# Substitutions in a nanobody designed against ribonuclease P protein

The target is the ribonuclease P protein component of Nitrosospira multiformis.

Target sequence: MLQVFAKPNGLLHSRLGLIVAGKIERLAVNRNRVKRVLREVFRARQEDMAGLDLVMRLRCRASDRSPVQLADEARRLMIRLQQCRE

Starting nanobody, numbered sequentially along the chain: QVQLVETGGGLVQPGGSLKLSCAASGSTFSSYGMGWYRQAPGKQRELVATMGRRGSTYSEDSVKGRFTISRDNAKNTVYLQMNSLKPEDTAVYYCNAFVLRRGIYEYWGQGTQVTVSS

Predicted structure:
Amino acid sequence: MLQVFAKPNGLLHSRLGLIVAGKIERLAVNRNRVKRVLREVFRARQEDMAGLDLVMRLRCRASDRSPVQLADEARRLMIRLQQCRE
Amino acid sequence: QVQLVETGGGLVQPGGSLKLSCAASGSTFSSYGMGWYRQAPGKQRELVATMGRRGSTYSEDSVKGRFTISRDNAKNTVYLQMNSLKPEDTAVYYCNAFVLRRGIYEYWGQGTQVTVSS
Repeated sequence: MLQVFAKPNGLLHSRLGLIVAGKIERLAVNRNRVKRVLREVFRARQEDMAGLDLVMRLRCRASDRSPVQLADEARRLMIRLQQCRE
Repeated sequence: QVQLVETGGGLVQPGGSLKLSCAASGSTFSSYGMGWYRQAPGKQRELVATMGRRGSTYSEDSVKGRFTISRDNAKNTVYLQMNSLKPEDTAVYYCNAFVLRRGIYEYWGQGTQVTVSS
């Protein structure tokens, strides 16, 4: 459901970009709901990602699924990103 | 690039134990994070446990305390020790190697069947 990209940013913190295309989620309210879920997941692990800029792209409609499923996928991706840095 | 081969699956009674092995070849093993996933019939493949290049571990709540991931860099092998097995642990278990390039790149093994049944 999610794709993630990362690159070094030379900073002491991390930044998040989100790509939730209208062709994936047609309604603005649903796009904003997805973005809110992803920002909350990122914020919970933000310090662990210091020095990286992340981009999360939604690949398929998330409104057809539980918000818990989206959050869990994002959290697992961030854990694996952290493990790649070690 | 990297080839992964799982072994150690089988049939075991509830409460039993199995140890899965995943041998890596074709590339520098120490450059990858390693993980175990599983897929039960009719379900999506799910993460079980991962280990970073330098040994950090993560396990899903459903297996925490029962399953332990470990690696032996000298043998290019990652293990999953599975204790206190339950029928819901029945699945095909897949070894996974992952590395960060522009995104997370992954390599997969063929899978090994684990069946927990009386």

All structures are computed, and the outcomes are predictions from their interfaces rather than measurements.

## Round 1

M51->L/G52->R, in CDR2, ranks far worse than the starting design, which remains the template. Both original residues only graze target Q83, with G52 also near target E86, and the variant has no reliable pose. Arginine may be too bulky for the glycine site, though the paired substitutions cannot be separated.

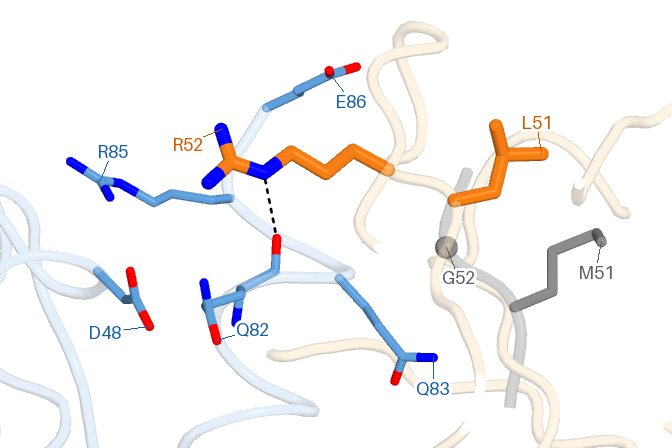
M51->L/G52->R near target Q83 and E86, with old side chains gray, new ones orange and target residues blue. These views use one predicted model apiece and draw its polar contacts as dashes; some don't hold up in repeat predictions, and the text doesn't count them.

## Round 2

G33->A/R102->K/I104->L ranks better and becomes the template. The pose shifts, and CDR1 position 33, previously without a steady contact, now packs against target Q83 and C84 and makes a backbone hydrogen bond to target R80. In CDR3, the backbone pairing with target A6 passes from R102 to L104, leaving K102 with only slight contacts. Like isoleucine, L104 lies against the target's hydrophobic V4 and L81. The new contacts may outweigh losses such as binder E106's salt bridge to target R80, but no single substitution can be credited.

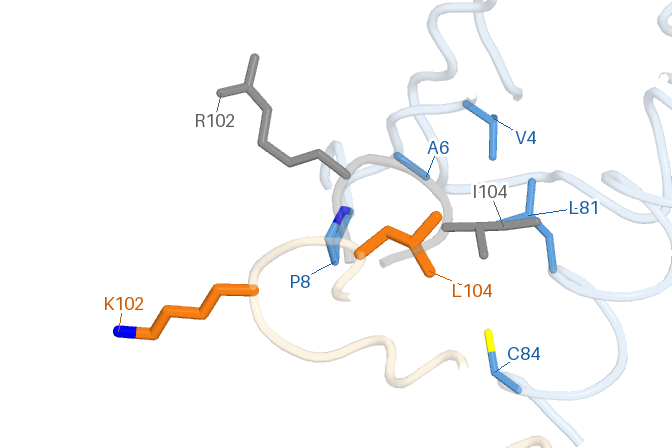
R102->K/I104->L near target V4, A6 and L81, with the old binder laid onto the new pose.

## Round 3

With G52->M/L104->I, predicted binding is much weaker and the template is kept. No dependable pose shows whether position 104 retains its backbone bond to target A6. Isoleucine was accommodated there in the starting design, so suspicion falls more on methionine replacing the CDR2 glycine beside target Q83.

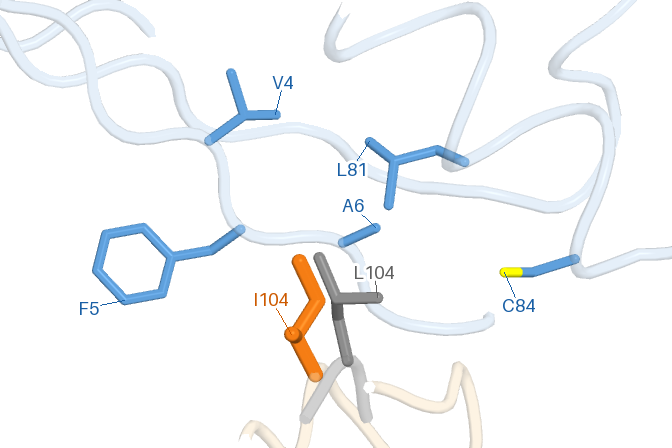
L104->I near target V4, A6 and L81.

## Round 4

F98->T/L100->Y, in CDR3, is predicted to be harmful and is dropped. T98 keeps phenylalanine's contact with target R80 and adds C84. Y100 leaves leucine's site against target L52, C84 and R85 for F5, A6 and L81, hydrogen-bonding to the A6 backbone. Framework E60 also trades its salt bridge with target R76 for one with R75. The new arrangement may fit less well, although either substitution could be responsible.

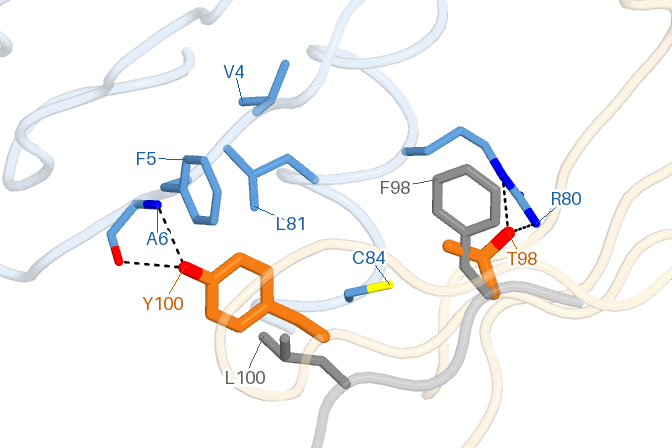
F98->T/L100->Y near target A6, R80, L81 and C84, with the old binder laid onto the new pose.

## Round 5

The F98->W/K102->T variant is predicted to bind better and takes over as the template. Where phenylalanine rested on target R80, tryptophan also reaches C84 and hydrogen-bonds to the R80 backbone. Position 102 remains peripheral. Binder E106 regains its salt bridge to target R80, while binder A33 loses its bond to that residue. The contacts point toward W98 as the source of the gain, without isolating it.

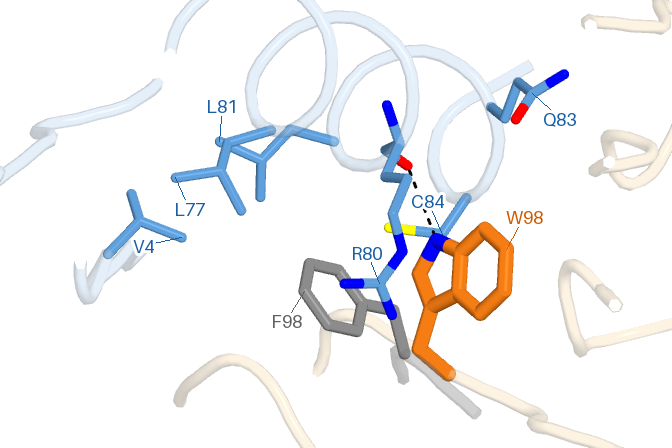
F98->W near target R80, Q83 and C84.

## Round 6

S56->F/V99->A/L104->I ranks far below the template and is discarded. In CDR2, S56 hydrogen-bonds to target E86 and, through its backbone, to Q83. In CDR3, V99 brushes target C84 and L104 rests on L81. Replacing a small polar residue with a phenyl ring is a plausible cause, but the variant's pose is too uncertain to tell.

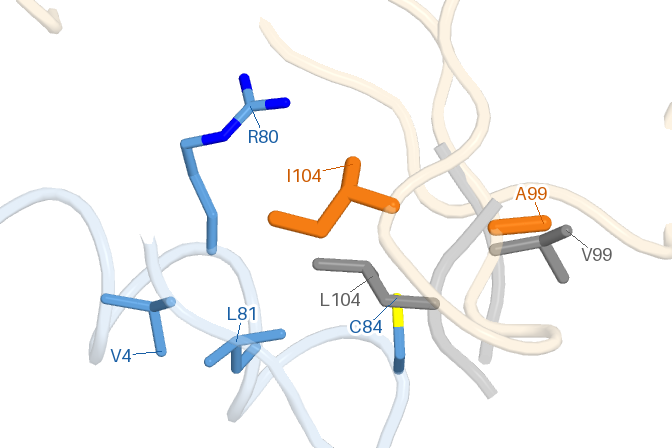
V99->A/L104->I near target V4, L81 and C84.

## Round 7

Predicted binding is far weaker for G52->L/Y58->W, so the template stands. Y58, in CDR2, lies against R76 and I79 of the target helix, and the variant cannot be placed with confidence. Tryptophan might disturb that packing, but this is also another large residue at binder position 52.

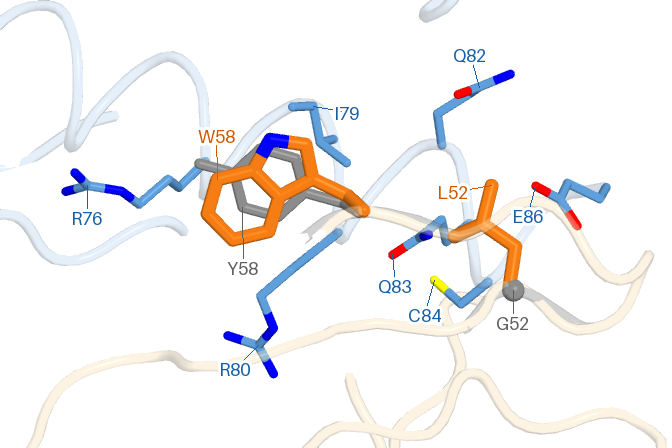
G52->L/Y58->W near target R76, I79 and Q83, with the variant laid onto the earlier pose.

## Round 8

G52->K alone is predicted to be very harmful and is not kept. Although glycine hardly contacts target Q83 and E86, replacing it is enough to leave no credible pose, even with a lysine that could complement E86's charge. The site probably lacks room for a long side chain or needs glycine's backbone freedom. Either would fit rounds 1, 3 and 7.

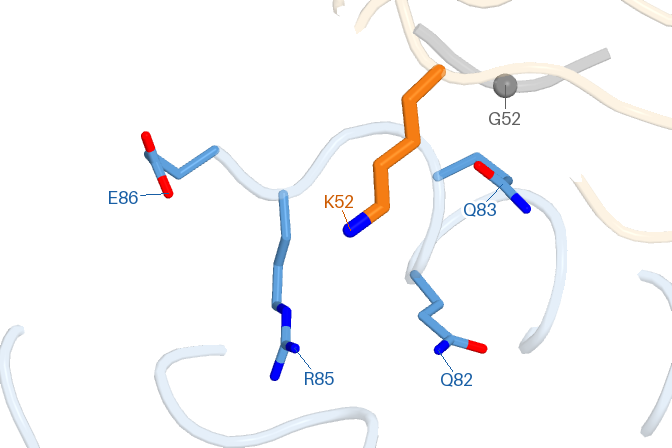
G52->K near target Q83 and E86.

## Round 9

T50->E/Y58->F, in CDR2, ranks much worse, leaving the template unchanged. T50 hydrogen-bonds to target Q83, and glutamate may be too long or too costly to bury there. Phenylalanine keeps the ring that meets target R76 and I79 and loses only a hydroxyl. It seems the milder substitution, but no reliable pose is available to check this.

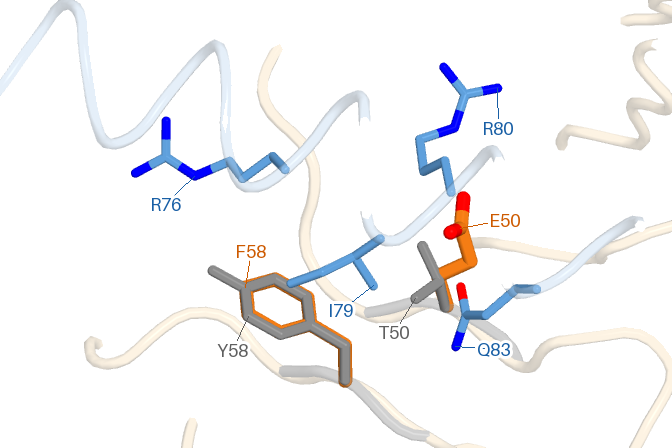
T50->E/Y58->F near target R76, I79 and Q83, with the variant laid onto the earlier pose.

## Round 10

The R54->Y/S56->A/L100->K variant is predicted to bind far worse and is set aside, with its placement unresolved. It alters both CDR2 residues that hold target E86, removing the serine hydroxyl. It also puts a charge where L100 meets target A6, L52 and R85, a largely nonpolar site next to a positive residue. Any of these could contribute.

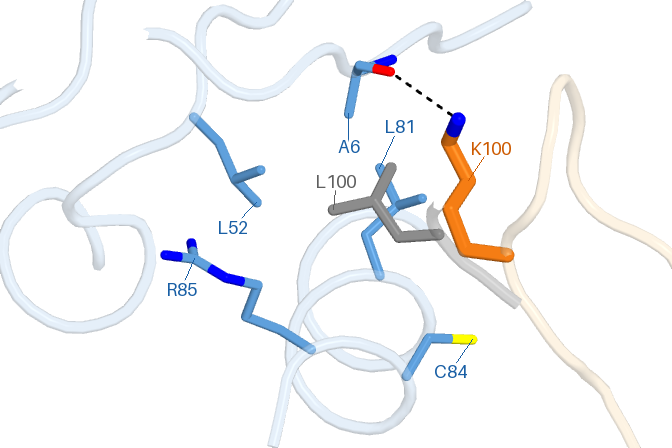
L100->K near target A6, L52 and R85.

## Round 11

L104->F makes predicted binding much weaker, so leucine stays. The ring extends leucine's contact with target L81 to V4 and R80, yet binder R54 and S56 lose their hydrogen bonds to target E86, and S56 its bond to Q83. Extra bulk in CDR3 may reseat the nanobody at the expense of CDR2.

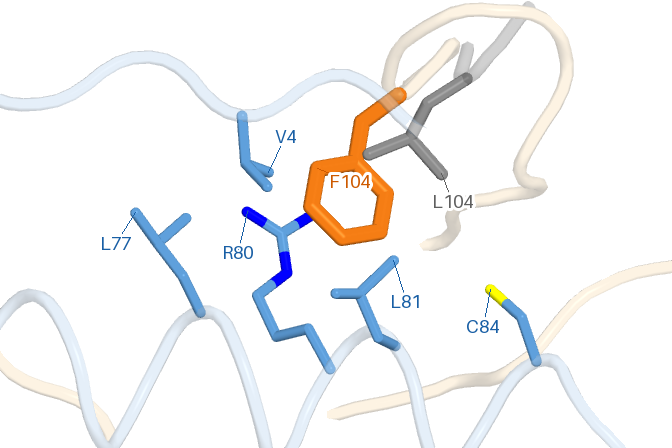
L104->F near target V4, R80 and L81, with the old binder laid onto the new pose.

## Round 12

S56->P/L104->G ranks far worse and is not carried forward. Proline has neither the hydroxyl nor the backbone NH of serine, the residue bonded to target Q83 and E86. Glycine removes the side chain that covers target L81. Both losses could matter, and the modelled pose is too doubtful to distinguish them.

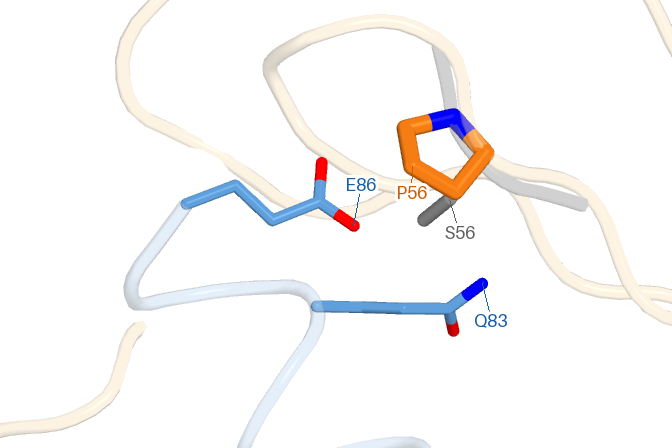
S56->P near target Q83 and E86, with the variant laid onto the earlier pose.

## Round 13

G52->Y/S56->G/Y58->K is predicted to be strongly harmful, and the template is retained. No trustworthy pose emerges. Given round 8, tyrosine at position 52 may suffice to explain this. The variant also loses the hydroxyl facing target E86 and swaps an aromatic ring for a positive charge beside target R76.

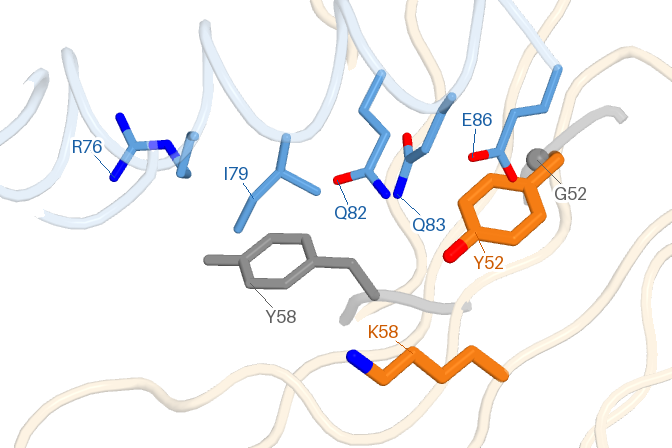
G52->Y/Y58->K near target R76, I79, Q83 and E86.

## Round 14

M51->H/W98->E ranks worse and is dropped. Position 51 still only skims target Q83. E98 forms a salt bridge with target R80 but gives up tryptophan's contact with C84 and its bond to the R80 backbone. Framework Y37 loses its hydrogen bond to target R80, and CDR2 loses bonds to target E86. The charge pair apparently fails to compensate, though H51 may share the blame.

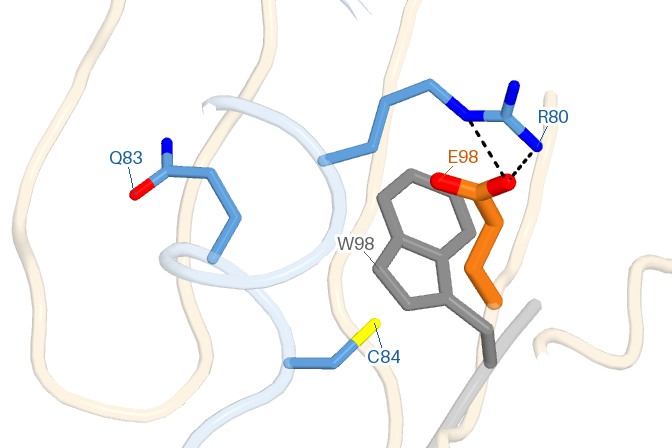
W98->E near target R80, Q83 and C84.

## Round 15

With W98->L, predicted binding is stronger, and this variant becomes the template. Leucine packs against target R80 and C84 without tryptophan's hydrogen bond. Binder A33 recovers its backbone bond to target R80, framework L47 gains contact with that arginine, and framework Q44 again bonds to target R65, although binder E106 loses its salt bridge. A more compact hydrophobic side chain may let its neighbours settle closer.

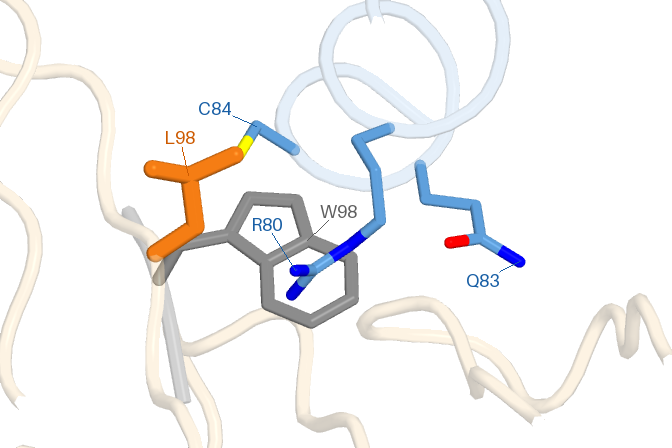
W98->L near target R80, Q83 and C84.

## Round 16

G55->K/L100->W is predicted to bind much worse, so neither substitution is kept. CDR2 position 55 remains at the fringe of target E86. W100 keeps contact with target A6 and L52 but exchanges R85 for K7 and P8, and binder L104 loses its backbone pairing with target A6. The large ring may displace CDR3, although an effect of losing G55 cannot be excluded.

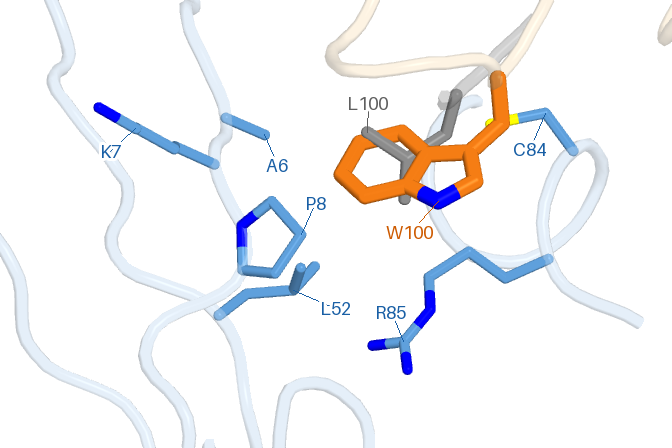
L100->W near target A6, K7, P8 and L52.

## Round 17

G35->A/L104->G ranks far worse, and the template stays. In CDR1, A35 turns a slight contact with target R80 into packing. G104, however, has no steady contact, forfeiting leucine's packing on target A6 and L81 and its backbone bond to A6. Binder Q44, L47 and Y58 also lose contacts. The missing leucine is the likelier cause, but A35 is not tested alone.

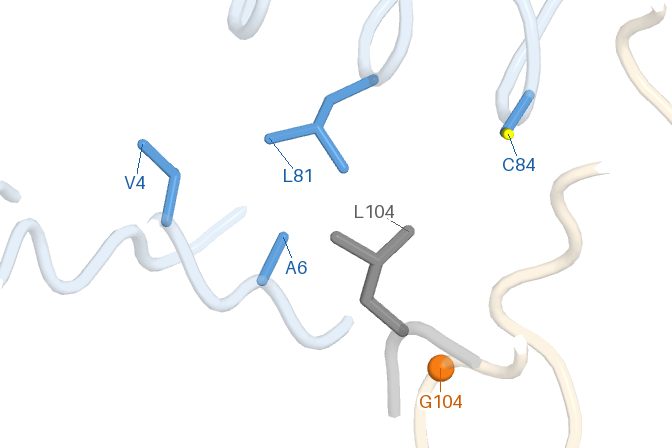
L104->G near target V4, A6 and L81.

## Final design and target preferences

The best design comes from round 15 and carries G33->A/F98->L/R102->T/I104->L. It ranks far better than the start and has a confidently predicted interface.

Final nanobody: QVQLVETGGGLVQPGGSLKLSCAASGSTFSSYAMGWYRQAPGKQRELVATMGRRGSTYSEDSVKGRFTISRDNAKNTVYLQMNSLKPEDTAVYYCNALVLRTGLYEYWGQGTQVTVSS

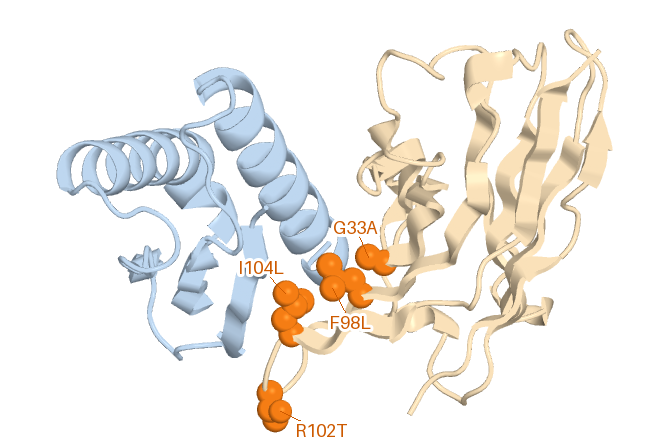
The whole final complex, with the target pale blue, the binder pale orange and side chains that differ from the start as orange spheres.

The predictions favor a binder that covers the target helix around R80, Q83 and C84 and reaches the strand at A6. Medium-sized hydrophobic side chains suit CDR3, with L98 on target R80 and C84, L100 on target A6, L52 and R85, and L104 on target L81 while pairing its backbone with A6. The evidence is most direct at binder positions 98, where leucine outranks tryptophan, and 104, where it outranks phenylalanine.

The favored design also places a small A33 against the helix and hydrogen-bonds to target R80 through binder Y37 and N96. Short polar T50 and S56, with the R53 and R54 backbones, hold target Q83 and E86. Binder L47, aromatic Y58 and acidic E60 surround target R76.

The predictions argue for keeping binder G52 and avoiding large residues there. Less directly, since these substitutions come with others, they discourage replacing binder T50 or S56, putting glutamate at 98, an aromatic ring or lysine at 100, or glycine at 104. Added contacts tend not to help when the backbone pairing with target A6 or the hydrogen bonds to target E86 are lost.